Client: My target is a large polyvalent protein associated domain-containing protein from Eubacteriales, possibly just one domain of it. Where does my minibinder sit?

Target: MSDIEEILAALTPKWFDRATVYTGSEGEFRYRFRREKETVSAAVYTRLCYEKAEDVEEREFPRDEQGVESLRQWVAERYQSFLSSNKG

Starting binder: HNRRRLRALLERFGEKVERGEGSDADQEKLVRFNELVADHASEPLRKRGQRLQLLFVDDPARFARDIRTFAAALEAEISEGAAEEMAAVMAQ

The predicted pose of the binder on its target:
């Protein structure tokens, strides 16, 4: 199991009730989560920090069990797409 | 120099969090710091930095212990230039 899968499993609705922001990476694949009032804003990107990255993809998810599971699936799909695009 | 300064800043940050004084702004600061760790540090340290974000929320006392050893390992590994960038974030 990759570290990204372990991290995503630890980021539950309860965790997001107590925290506002998280950043993570797996190699050059990077992601950031921010708790909003009723959602979690998720961003994926490569290289630089979130503020400077030029390839940011963002999506919002409801802050409940179903929404957080959708967030996990989305990030996992983006990570697999990243791996396929950077296959060397 | 900058690496030693960064270590001191990280230790003080840990002490603040241990006292229960870690704020949302401090969590933002930790996130910006960890983005720099991802740019400059080895994968083991990058993973340790990511896990510190969980401890900030879940276990402030353990955060303070773990950030101390993390800071020592980071000081030994990163360049003075990277340390300058990280220290600038942590000093704000």
């Amino acid at each position: 199991m990759s570290d990204i899968e372990e991290i995503l499993a630890a980021l539950t609705p309860k965790w997001f009730d107590r925290a506002t922001v998280y950043t993570g990476s797996e190699g050059e694949f990077r992601y950031r989560f921010r708790r909003e009032k009723e959602t979690v804003s998720a961003a994926v990107y490569t290289r630089l920090c979130y503020e400077k990255a030029e390839d940011v993809e963002e999506r919002e998810f409801p802050r409940d069990e179903q929404g957080v599971e959708s967030l996990r699936q989305w990030v996992a799909e983006r990570y697999q797409s990243f791996l396929s695009s950077n296959k060397g | 120099h900058n690496r030693r300064r960064l270590r001191a800043l990280l230790e003080r940050f840990g002490e603040k969090v241990e006292r229960g004084e870690g704020s949302d702004a401090d969590q933002e600061k930790l996130v910006r710091f960890n983005e720099l760790v991802a740019d400059h540090a080895s994968e083991p340290l990058r993973k340790r930095g990511q896990r510190l974000q969980l401890l900030f929320v879940d276990d402030p006392a353990r955060f303070a212990r773990d950030i101390r050893t993390f800071a020592a390992a980071l000081e030994a590994e990163i360049s003075e230039g990277a340390a300058e960038e990280m220290a600038a974030v942590m000093a704000q």

Consultant: Its second and third helices lie across the target's strands and neighbouring helices and loops. All structures and outcomes here are computed, so experiments might disagree.

Client: Binder Asp39 forms a salt bridge with target Arg30. I'm worried D39Y might wreck binding. Should I be?

Consultant: Yes, binding is predicted to worsen. Tyrosine only grazes target Arg30, Arg47 and Leu48, and a neutral ring probably cannot replace the charge pairing.

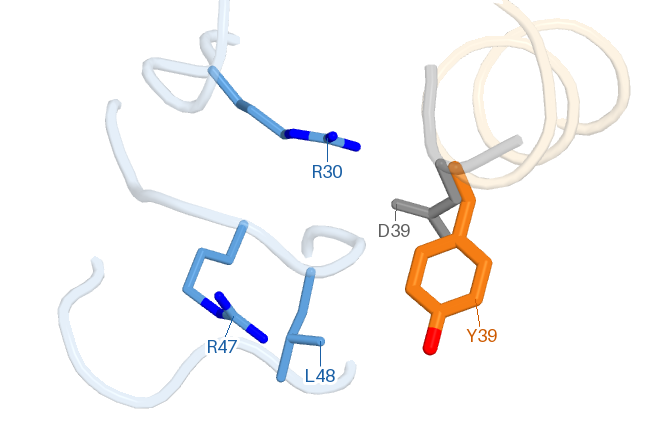
D39Y near target Arg30, Arg47 and Leu48, with the old side chain gray, the new one orange and target residues blue. The close-ups each come from a single predicted structure, whose polar contacts are dashed; the text goes by what most predictions agree on, which may be fewer bonds.

Client: Binder Arg51 pairs with target Glu6, while Gln53 touches target Tyr22 and hydrogen-bonds to the Thr23 backbone. Is R51V/Q53A a stronger binder than the reference, our best design so far?

Consultant: No, it is predicted to be weaker. Valine just brushes target Ile7, and alanine keeps only the Tyr22 contact. Either lost polar interaction could be responsible.

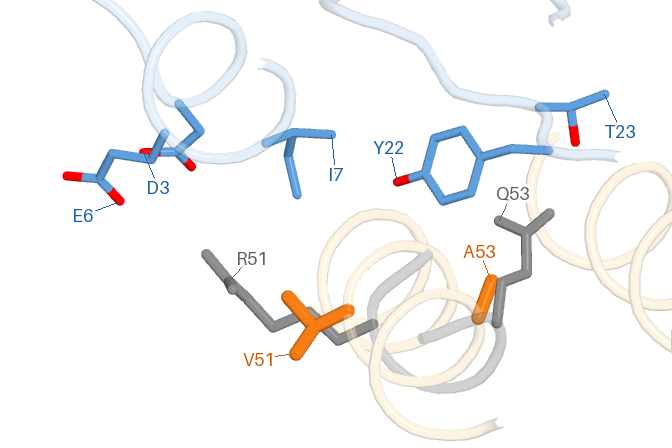
R51V/Q53A with target Glu6, Ile7, Tyr22 and Thr23.

Client: Binder Arg46 skims target Ser25 and Gly27. Should R46K bind worse than the reference?

Consultant: No, it should bind better, so it becomes the reference. Lysine hydrogen-bonds to target Ser25 and the Gly27 backbone, perhaps because its compact tip fits there more easily.

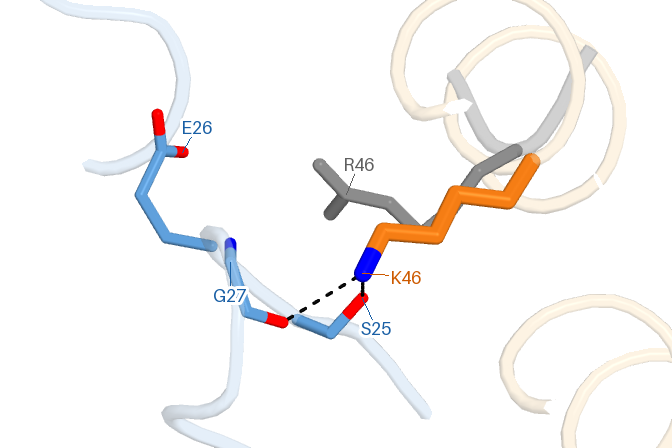
R46K with target Ser25, Glu26 and Gly27.

Client: Binder Asp39 pairs with target Arg30, and Glu43 bonds to the target's Gly27 backbone, near the like-charged Glu26. Should I worry about D39E/E43L?

Consultant: Yes, predicted binding is far worse. The mutant cannot be placed reliably on the target, so contacts offer no explanation, and neither change can be singled out.

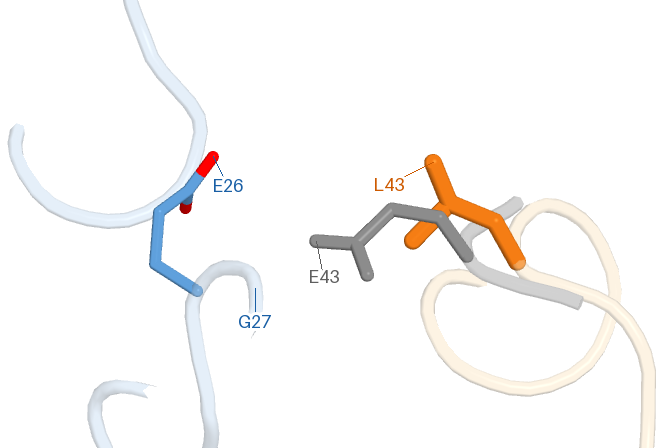
E43L with target Glu26 and Gly27.

Client: Binder Lys47 lies against target Asp3 and Glu26, forming salt bridges with both. Is K47R stronger?

Consultant: No, it is modelled as weaker. Arginine keeps both bridges but fits less closely against Glu26. The contacts explain little else.

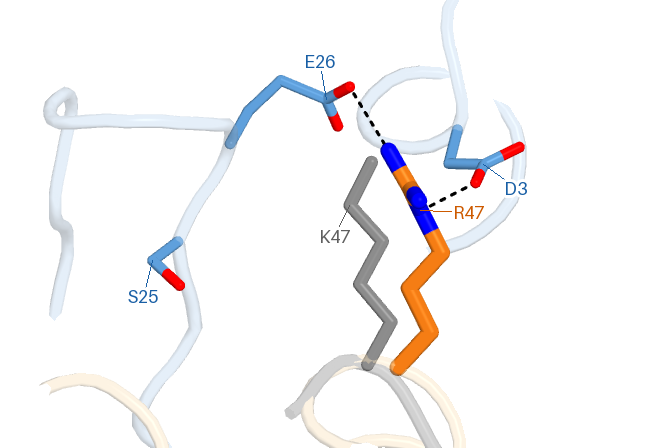
K47R with target Asp3, Ser25 and Glu26.

Client: Binder Glu28 forms a salt bridge with target Arg34. Should E28R bind worse?

Consultant: Yes, predictions put it below the reference. Arginine merely grazes target Val21. The likely cost is trading an attraction to Arg34 for a like charge.

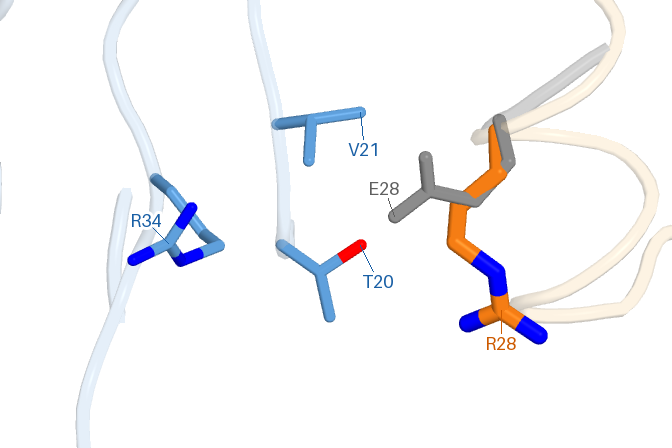
E28R with target Thr20, Val21 and Arg34.

Client: Might D39H/Q53S wreck binding? Binder Asp39 holds target Arg30, and Gln53 meets target Tyr22 and the Thr23 backbone.

Consultant: Yes, a large drop is predicted. Histidine finds no lasting partner, and serine touches Tyr22 without bonding to Thr23. Both losses echo earlier mutants, though their shares are unclear.

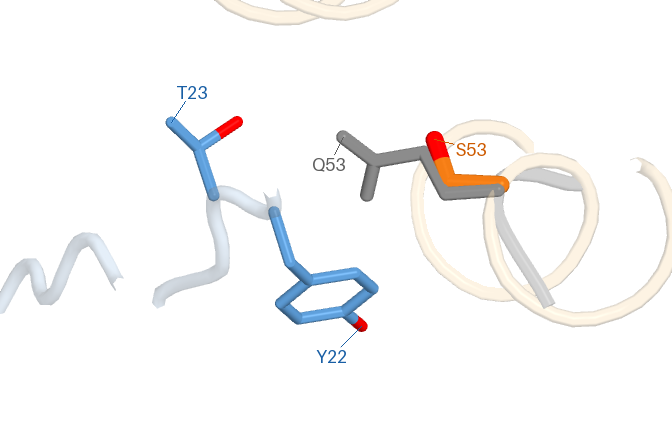
Q53S with target Tyr22 and Thr23.

Client: Binder Glu35 touches target Thr23 and Cys49 and hydrogen-bonds to Tyr45, but sits near the target's acidic Glu51. Is E35L stronger?

Consultant: No, it is predicted to be far weaker. Leucine only brushes target Thr23 and Arg30. Losing the Tyr45 bond and the close fit apparently outweighs any relief from repulsion.

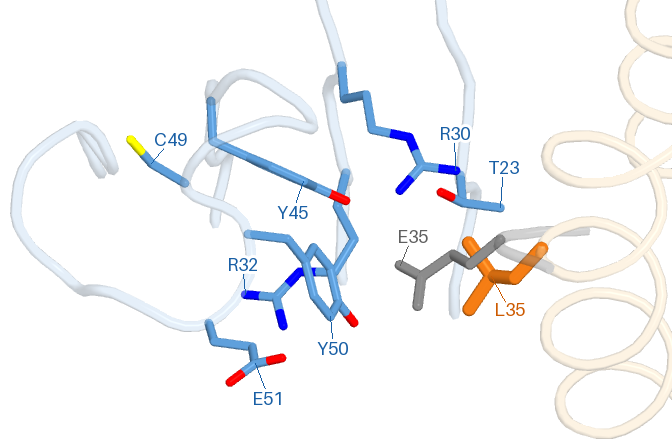
E35L with target Thr23, Arg30, Tyr45, Cys49 and Glu51.

Client: Binder Glu28 pairs with target Arg34, while Glu43 bonds to the target's Gly27 backbone near Glu26. Should E28Y/E43R bind worse?

Consultant: Yes, it should trail the reference. Tyrosine rests on target Thr20 and Val21, and arginine forms salt bridges with target Asp3 and Glu26. As with E28R, the Arg34 pairing disappears, which may outweigh these gains.

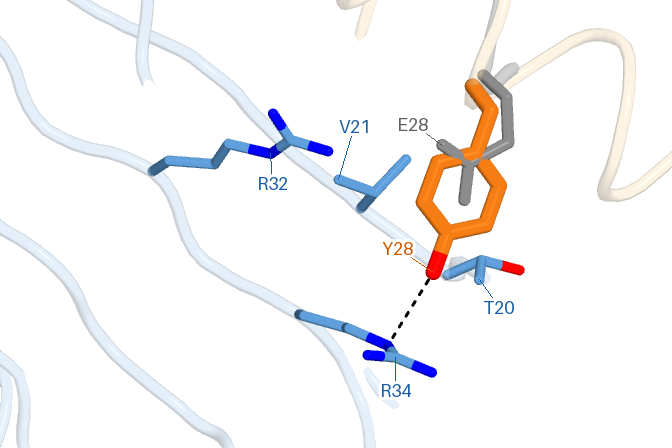
E28Y with target Thr20, Val21 and Arg34.

Client: Binder Asp58 forms a salt bridge with target Arg18. Should D58P worry me?

Consultant: Yes, computed binding falls sharply. Proline makes no stable target contact, and contacts shift along the binder's second helix. Besides removing the charge, it may distort the third helix.

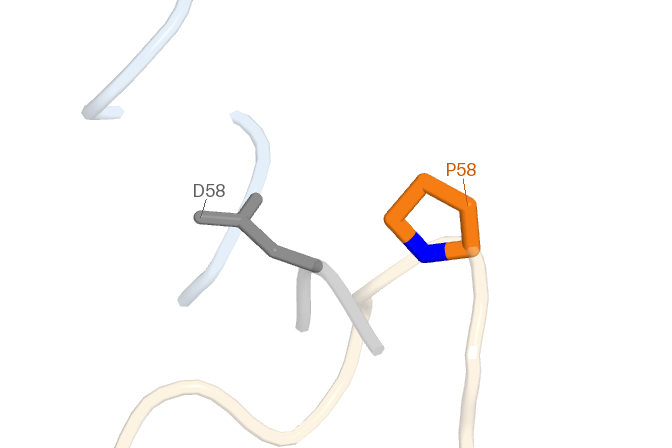
D58P, with the old binder laid onto the new pose.

Client: Binder Val31 rests on target Val21, Tyr22 and Thr23, and Ala38 hardly reaches target Ser25 and Arg30. Is V31A/A38Q stronger?

Consultant: Yes, it is predicted to be stronger, and both changes join R46K in the reference. Alanine touches target Val21, and its backbone bonds to Thr23. Glutamine lies along target Gly24, Ser25 and Arg30, hydrogen-bonding to the arginine. Binder Asn34 gains bonds to Thr23, although binder Glu43 and Lys46 lose theirs to the target. Perhaps the smaller residue lets the helix settle while the longer one fills a gap, but neither earns the credit alone.

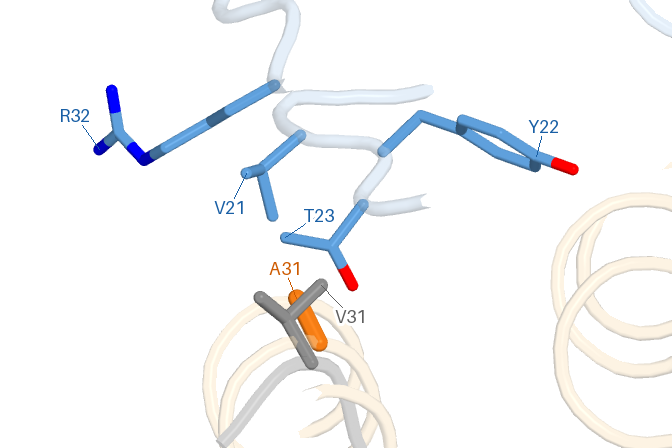
V31A with target Val21, Tyr22 and Thr23.

Client: Binder Glu43 now just grazes target Gly27. Gln50 touches target Gly24 and Ser25, bonding to the latter's backbone. Should E43N/Q50L bind worse?

Consultant: Yes, it is expected to. Asparagine has no steady partner. Leucine contacts target Asp3, Tyr22 and Gly24, but its side chain cannot hydrogen-bond to Ser25. That may matter, as may binder Glu35 and Gln38 loosening their hold on target Arg30.

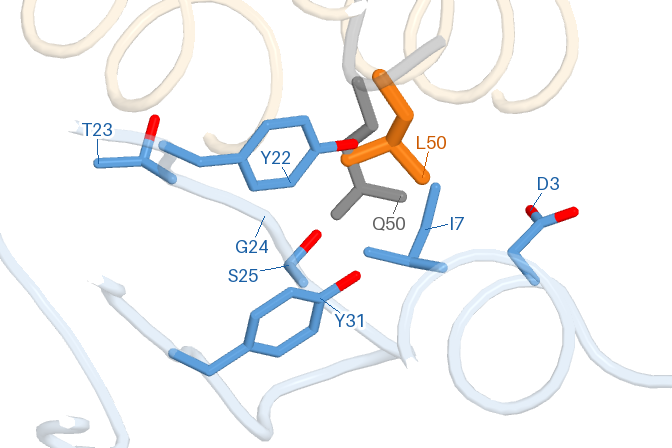
Q50L with target Asp3, Tyr22, Gly24 and Ser25.

Client: Binder Ala31 meets target Val21 and Thr23, and Asn34 hydrogen-bonds to Thr23. Could A31E/N34H wreck binding?

Consultant: Yes, predicted binding is much worse. Glutamate gains a salt bridge with target Arg32, but histidine touches Thr23 without bonding. Binder Glu35 and Gln38 also lose bonds to target Arg30, suggesting that the larger side chains unseat the helix.

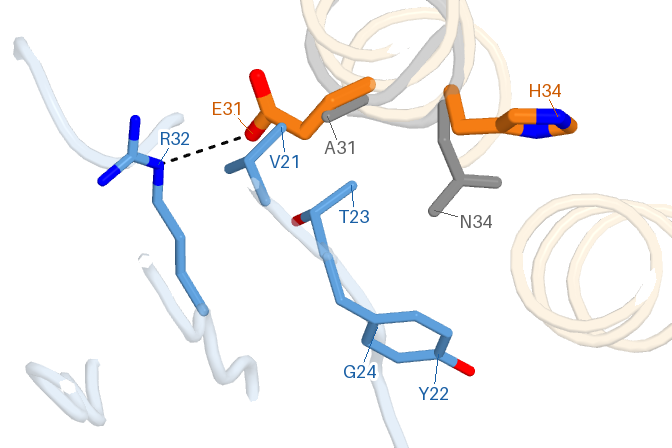
A31E/N34H with target Val21, Thr23 and Arg32.

Client: Binder Thr69, in the fourth helix, has no regular target contact. Is T69A stronger?

Consultant: No, the prediction is about equivalent, and the reference stays. Alanine makes no lasting contact either, which probably explains it.

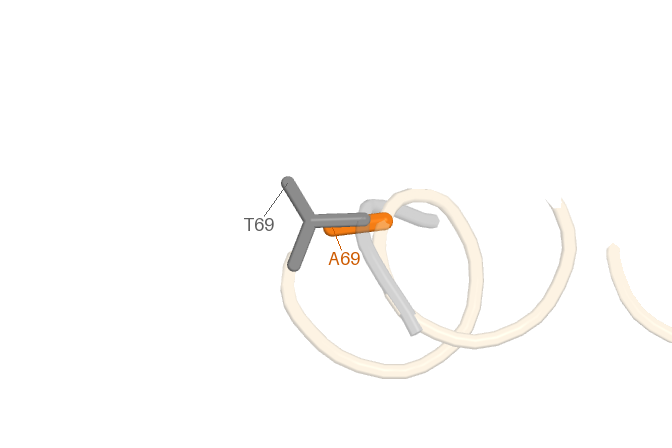
T69A, with no target residue close enough to draw.

Client: Binder Glu35 now pairs with target Arg30 and bonds to Tyr45 and the Tyr50 backbone, while Lys46 skims target Ser25 and Gly27. Should E35L/K46T bind worse?

Consultant: Yes, it is modelled as worse. Leucine keeps only contact with target Thr23, threonine grazes Ser25, and binder Asn34 loses its Thr23 bonds. Given E35L's earlier result, the missing glutamate is the likelier cause.

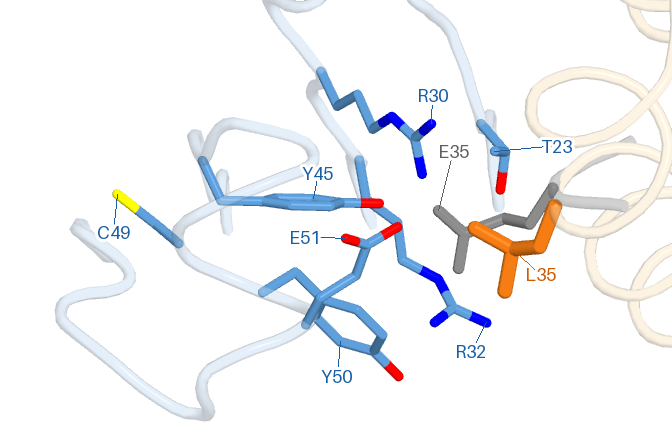
E35L with target Thr23, Arg30, Tyr45 and Tyr50.

Client: Binder Leu54 nestles against target Trp15 and Tyr22. Should I fear L54P?

Consultant: Yes, a steep loss is predicted. Proline keeps Tyr22 but loses Trp15, and binder Glu35 and Gln38 lose bonds to target Arg30. It probably both shrinks the hydrophobic contact and bends the helix.

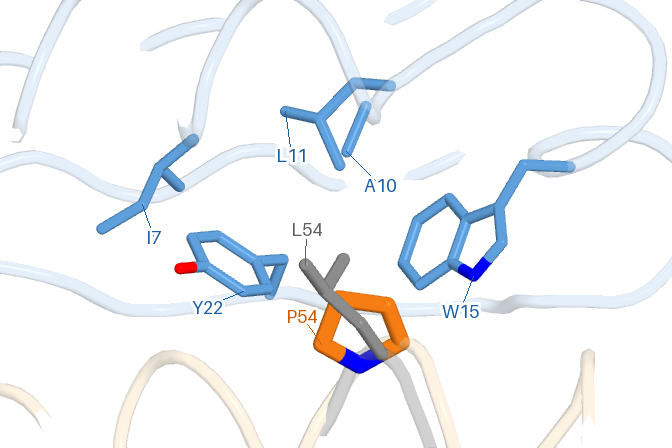
L54P with target Trp15 and Tyr22.

Client: Binder Glu35 engages target Arg30, Tyr45 and Tyr50, and Arg51 pairs with target Glu6 while touching Ile7. Is E35Q/R51L stronger?

Consultant: No, it is predicted to be far weaker. Glutamine keeps the bonds to both tyrosines but loses Arg30, as does binder Gln38, and leucine finds no steady partner. Charge may matter at either position or both.

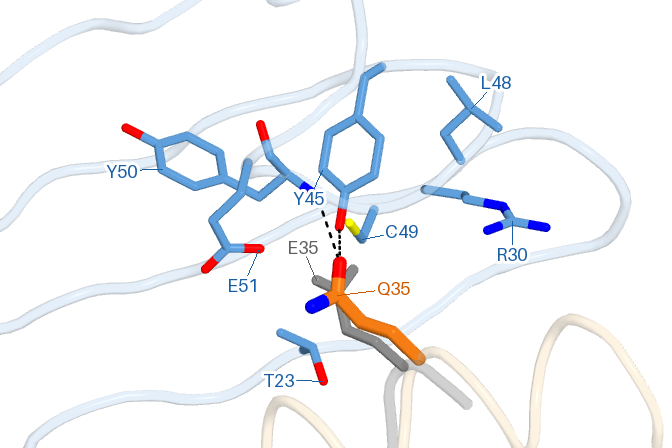
E35Q with target Arg30, Tyr45 and Tyr50.

Client: Which design comes out best overall?

Consultant: The one carrying V31A/A38Q/R46K. It is predicted to bind far better than the start, with a confidently modelled interface.

Final binder: HNRRRLRALLERFGEKVERGEGSDADQEKLARFNELVQDHASEPLKKRGQRLQLLFVDDPARFARDIRTFAAALEAEISEGAAEEMAAVMAQ

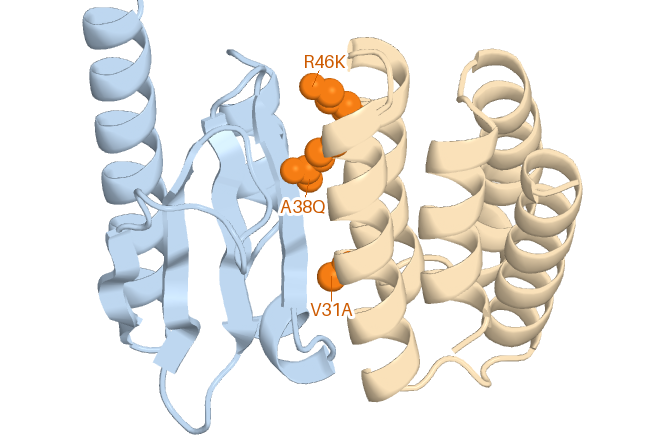
The final complex, with the target pale blue, the binder pale orange and side chains that differ from the start as orange spheres.

Client: So what does this target want from a binder?

Consultant: The predictions favor acids facing the target's arginines: Glu28 for Arg34, Glu35 and Asp39 for Arg30, and Asp58 for Arg18. Glu35 also bonds to target Tyr45 and Tyr50. Binder Lys47 and Arg51 supply positive charge for target Asp3, Glu26 and Glu6, and lysine is preferred to arginine at binder positions 46 and 47.

Along the target strand from Val21 to Ser25, they favor a small Ala31 together with Gln38, plus hydrogen bonds from Asn34, Gln50 and Gln53, though these positions change only in combinations. Binder Leu54 provides hydrophobic contact with target Trp15 and Tyr22. The predictions argue against prolines in the third helix, extra bulk at binder positions 31 and 34 together, and giving up established salt bridges or hydrogen bonds for hydrophobic contact.